# Mutating an antibody Fv against DNA polymerase III subunit chi

The target is the chi subunit of DNA polymerase III, the enzyme that copies the chromosome in Gammaproteobacteria.

Target sequence: MTQIDFYILQEKGNALLGRFACRLVDKAWQRGLRCHINVETQEQAAQIDDMLWTFRDISFLPHATSDAAPQEAQRLAAIIGIGTEPAVDAEVLINLRPDVPDFFSRFERVAELVSNEEQKRAAGRDRFRFYRDRGYPLESHNIR

Starting Fv: VH: EVQLVESGGGLVQPGGSLRLSCAASEFTISSYDMSWVRQAPGKGLEWVSVIQKNGNTKYADSVKGRFTISRDNSKNTLYLQMNSLRAEDTGVYYCARLFKKAFDYWGQGTLVTVSS VL: DIQMTQSPSSLSASVGDRVTITCQASQDVMFLVNWYQQKPGKAPKLLIFDADKLYTGVPSRFSASGSGTDFTFTISSLQPEDIATYYCHQSFSYPWTFGQGTRLEIK

The site spans an arginine-rich helix (R121, G124, R125, F128, R129, R132, D133) and neighbouring strands and loops, including I8 and P137 through N142. Antibody residues carry H: or L: for the heavy or light chain, and target residues have no prefix. Numbering is sequential along each chain.

At the start, L:M30, L:F31, L:L32, L:F92 and H:K101 surround F128. Nearby salt bridges join L:D28 to R121, L:D50 to R129 and R132, H:K100 to D133, and H:K58 to E139.

Binding has not been measured, so every structure and outcome here is a prediction. Each trial is compared with its parent, the best design so far.

## Trial 1: H:N56->R, L:V29->S, L:K53->T

Together, H:N56->R, L:V29->S and L:K53->T are expected to help. The longer H:R56 hydrogen bonds to Q3, which the asparagine only grazes. Neither light-chain position holds a steady contact before or after, though L:S67 now meets R125. Removing a lysine near a positive helix may also ease repulsion, but the contributions cannot be separated. All three mutations are carried forward.

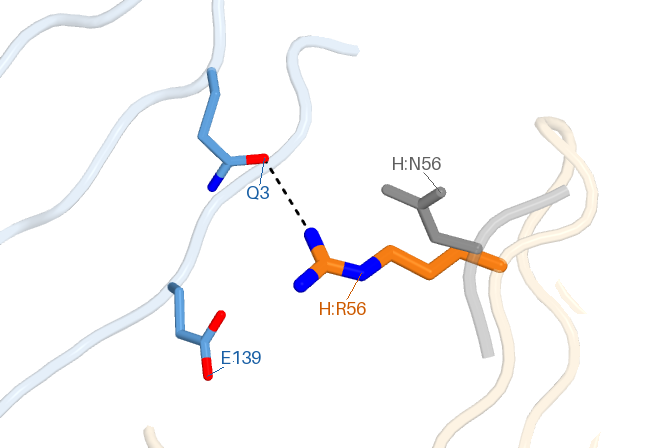
H:N56->R beside Q3 and E139, with the old side chain gray, the new one orange and target residues blue. Only one of the repeated predictions is pictured each time, with dashes for its possible hydrogen bonds; a bond that most other predictions lack is treated as absent in the text.

## Trial 2: L:M30->F

L:M30->F is expected to help, and it joins the parent. Both side chains lie against G124, R125 and F128, but the ring touches I8 in place of F6. Glycine leaves room on the helix surface, which a rigid, flat ring plausibly fills better than flexible methionine. The gain comes despite L:D28 leaving I8 and L:S67 leaving R125.

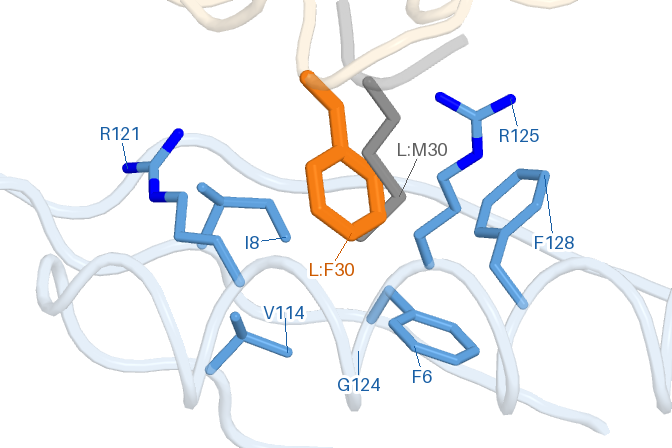
L:M30->F among F6, I8, V114, R121, G124, R125 and F128.

## Trial 3: L:F30->A, L:D50->Y, L:F92->Y

Combining L:F30->A, L:D50->Y and L:F92->Y is expected to hurt badly. The variant has no reliable placement, so any explanation rests on the parent's contacts. Alanine removes the ring over G124, L:Y50 lacks the charge that pairs with R129 and R132, and L:Y92 adds a hydroxyl near nonpolar I8. The parent stays.

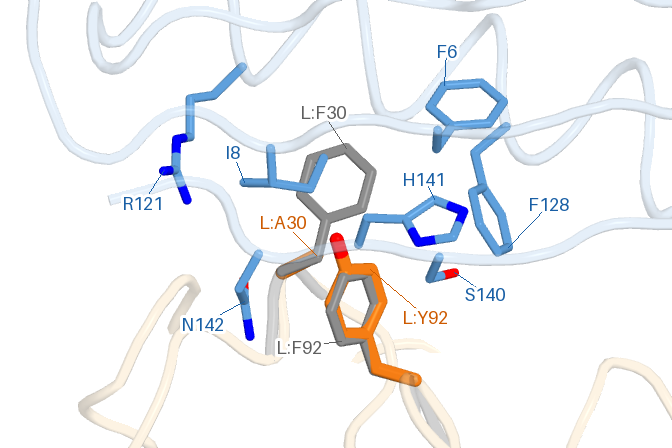
L:F92->Y and L:F30->A overlaid on the parent's pose, near F6, I8, F128 and S140.

## Trial 4: L:F30->L, L:F92->T

L:F30->L with L:F92->T is expected to hurt substantially, and neither is kept. Leucine still sits by I8, G124 and R125 but loses F128. Threonine touches F128 while giving up I8 and the backbone hydrogen bond to S140. L:F31 also leaves R125 and F128, and L:D28 loses its bond to N142. New contacts from L:S29 and L:L32 apparently cannot compensate.

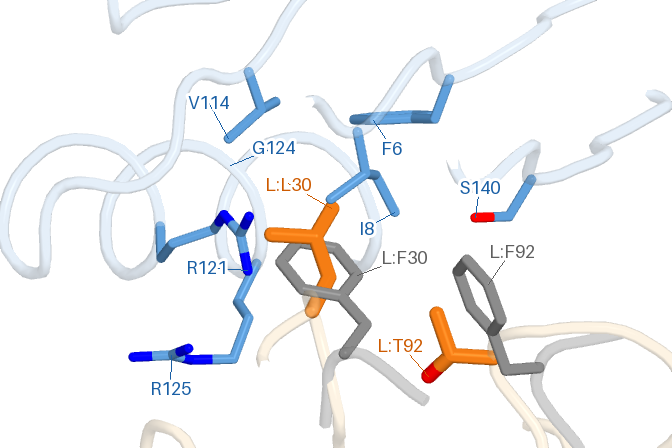
L:F30->L and L:F92->T near I8, G124, R125 and S140.

## Trial 5: H:K100->R, L:D28->T, L:D50->Y

The set H:K100->R, L:D28->T and L:D50->Y is expected to hurt severely and is dropped. Its position on the target is too uncertain to assign contacts. In the parent, L:D28 pairs with R121 and L:D50 with R129 and R132, so losing both acids probably spoils the charge match with the helix.

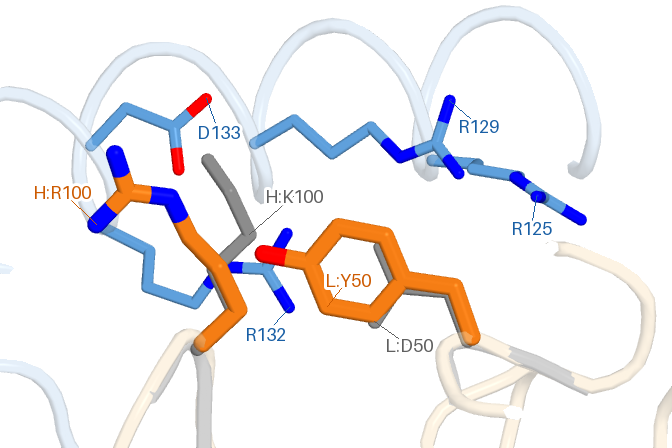
H:K100->R and L:D50->Y overlaid on the parent's pose, with R125, R129, R132 and D133.

## Trial 6: H:K100->R, L:D50->I

Pairing H:K100->R with L:D50->I is expected to hurt greatly, so the parent stands. No dependable pose emerges, even with L:D28 intact. Arginine preserves the positive charge facing D133, whereas isoleucine cannot form salt bridges. That makes L:D50->I the likelier cause, although a bulkier cation beside R132 could contribute.

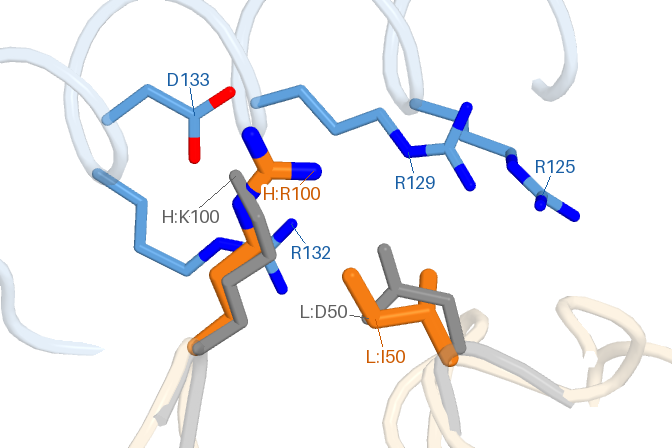
H:K100->R and L:D50->I overlaid on the parent's pose, with R125, R129, R132 and D133.

## Trial 7: L:F30->M, L:T53->Q, L:F92->S

L:F30->M, L:T53->Q and L:F92->S are expected to hurt by a wide margin and are discarded. Methionine reverses trial 2 and here misses G124. The small serine loses I8 and the backbone bond to S140, which it now only brushes. L:Q53 lacks threonine's faint contacts with R125 and R129, and the bridge from L:D50 to R129 disappears.

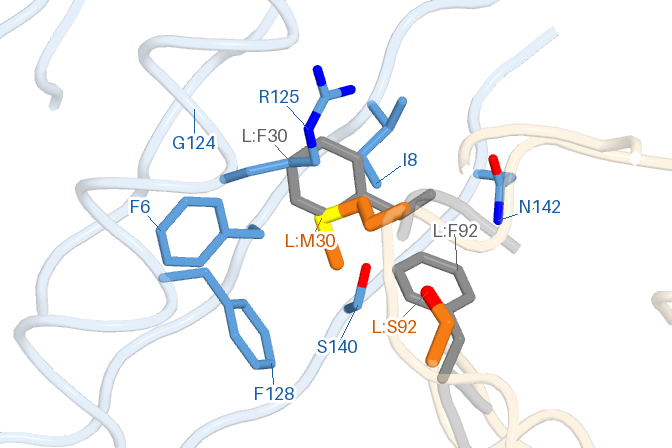
L:F30->M and L:F92->S near I8, G124, R125, F128 and S140.

## Trial 8: H:D33->A, L:S29->V, L:F30->W

H:D33->A, L:S29->V and L:F30->W are expected to make little difference, so the parent is retained. The first two positions have no stable contact in either form. Tryptophan keeps phenylalanine's partners, adds F6 and hydrogen bonds to the R121 backbone. Meanwhile, L:F31 loses R129 and L:F92 loses its backbone bond to S140. A larger ring seems to fit, perhaps at its neighbours' expense.

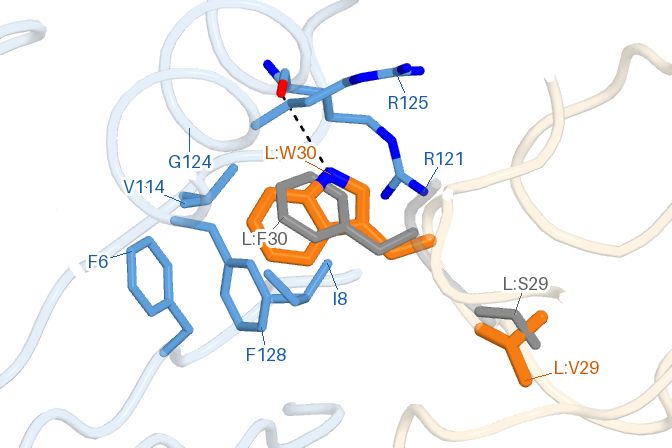
L:F30->W and L:S29->V with F6, I8, R121, G124, R125 and F128.

## Trial 9: L:L32->M, L:F92->V

Introducing L:L32->M and L:F92->V is expected to hurt considerably, and both are set aside. Methionine touches F128 as leucine does. Valine keeps the backbone bond to S140 but no longer rests against I8 or S140, suggesting that the bond alone is insufficient. Elsewhere, H:K101 loses F128 and L:D28 loses its bond to N142.

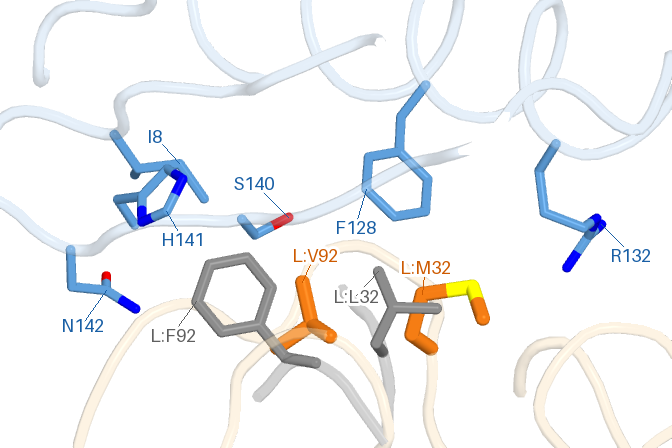
L:F92->V and L:L32->M near I8, F128, S140 and N142.

## Trial 10: L:F31->D, L:D50->E

L:F31->D plus L:D50->E is expected to hurt sharply, leaving the parent in place. L:D31 bridges to R129 and R132 but gives up the ring's contact with R125 and F128. The longer L:E50 pairs only with R132, and H:K100 loses its contacts with that arginine. Extra negative charge, it seems, does not make up for lost aromatic packing and altered geometry.

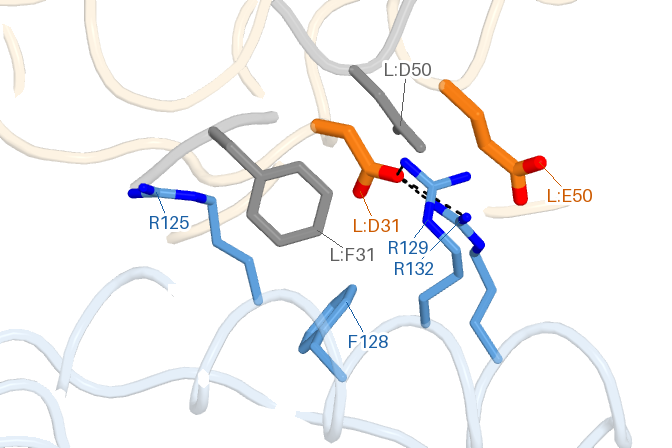
L:F31->D and L:D50->E with R125, F128, R129 and R132.

## Trial 11: H:K100->Y, L:F31->P

Made together, H:K100->Y and L:F31->P are expected to hurt badly and are not kept. The complex cannot be modelled with confidence. Judging from the parent, tyrosine would forfeit the D133 salt bridge, while proline would remove the ring lying across R125, F128 and R129 and might distort its loop.

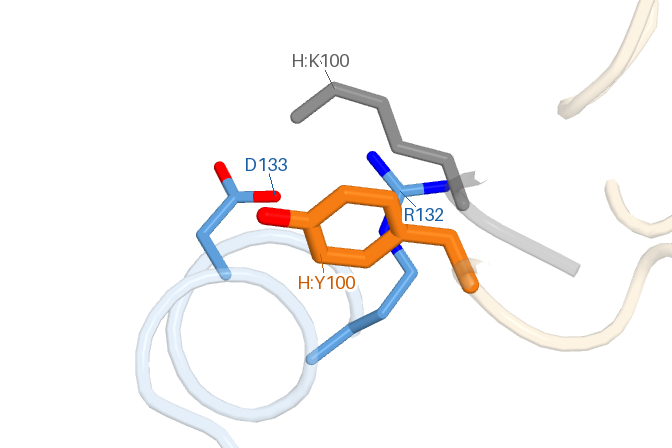
H:K100->Y beside R132 and D133.

## Trial 12: H:Q52->E, H:N54->Q

H:Q52->E and H:N54->Q are expected to help, and both enter the parent. Previously without steady contacts, both positions now skim P137, and H:Q54 also grazes G135. The larger change is at H:R56, which now lies against P137, hydrogen bonds to the L138 backbone and forms a salt bridge with E139. The pair may therefore act indirectly, by positioning this arginine.

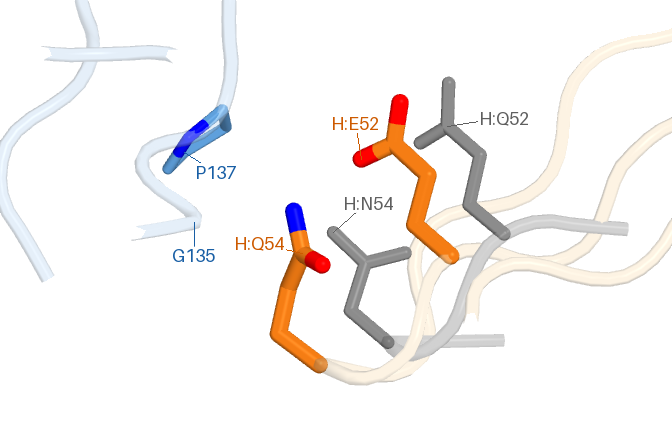
H:N54->Q and H:Q52->E beside G135 and P137.

## Trial 13: H:K58->P, L:F31->L, L:D50->L

The combination of H:K58->P, L:F31->L and L:D50->L is expected to hurt heavily and is rejected. The antibody adopts a different pose. L:L31 keeps the ring's partners, but proline loses the E139 salt bridge, and L:L50 trades the bridges to R129 and R132 for contact with F128. Those charge pairs may help fix the orientation.

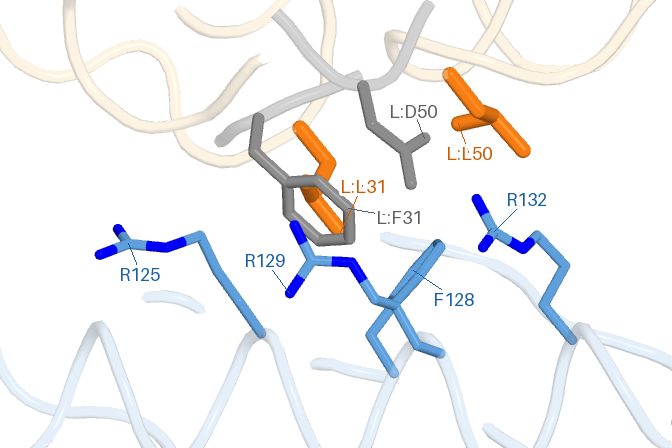
L:F31->L and L:D50->L with R125, F128, R129 and R132.

## Trial 14: H:S31->D

H:S31->D is expected to be roughly neutral and is not carried forward. Neither side chain makes lasting contact, so the added charge is probably too far from the target to matter.

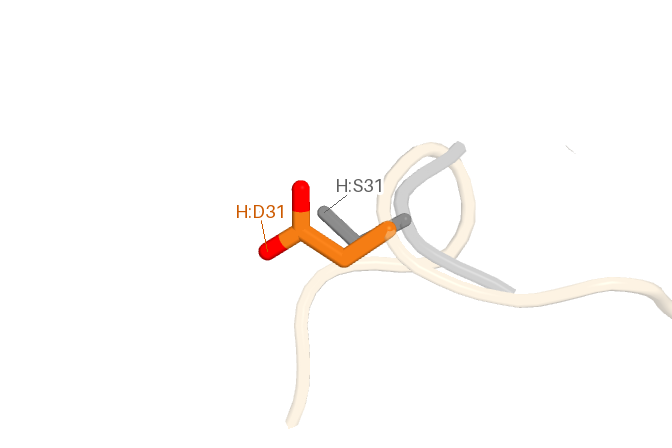
H:S31->D, with no target residue close enough to draw.

## Trial 15: L:D28->N, L:D50->R

L:D28->N with L:D50->R is expected to hurt severely, and the parent is unchanged. There is no trustworthy pose to inspect. Asparagine removes the charge that pairs with R121, and arginine puts a positive group where R129 and R132 previously meet an acid, which likely turns attraction into repulsion.

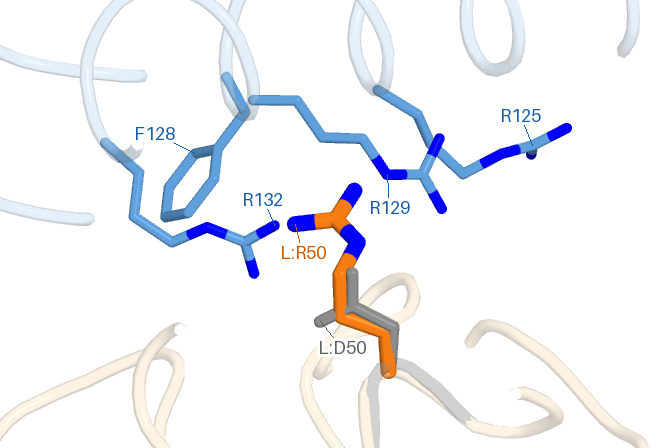
L:D50->R overlaid on the parent's pose, with R125, F128, R129 and R132.

## The final design

The best design comes from trial 12 and carries H:Q52->E, H:N54->Q, H:N56->R, L:V29->S, L:M30->F and L:K53->T. Together these are expected to help greatly relative to the start, and the interface is predicted with confidence.

Final Fv: VH: EVQLVESGGGLVQPGGSLRLSCAASEFTISSYDMSWVRQAPGKGLEWVSVIEKQGRTKYADSVKGRFTISRDNSKNTLYLQMNSLRAEDTGVYYCARLFKKAFDYWGQGTLVTVSS VL: DIQMTQSPSSLSASVGDRVTITCQASQDSFFLVNWYQQKPGKAPKLLIFDADTLYTGVPSRFSASGSGTDFTFTISSLQPEDIATYYCHQSFSYPWTFGQGTRLEIK

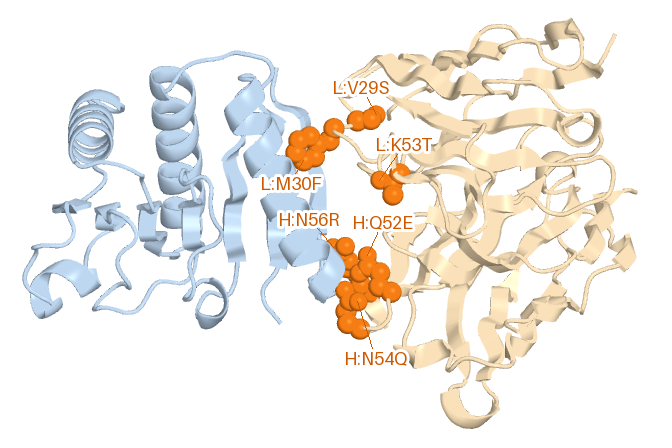
The final complex, with the target pale blue, the binder pale orange and side chains that differ from the start as orange spheres.

## What this target wants

The predictions favor aromatic rings over the patch formed by I8, G124 and F128. Phenylalanine at L:30 has the cleanest support, and tryptophan appears tolerated there. L:F31 and L:F92 complete the cover, assisted by L:L32 and H:K101.

Around that patch, they favor matched charges: L:D28 for R121, L:D50 for R129 and R132, H:K100 for D133, and H:R56 and H:K58 for E139, with H:E52 and H:Q54 alongside.

They disfavor shrinking the central rings, trading a ring for an acid, and removing or reversing the negative charges facing the helix. Every variant that alters L:F31, L:D50, L:F92 or H:K100 is predicted to be much worse. Each also carries other mutations, so these residues are worth preserving, but their individual importance remains an inference.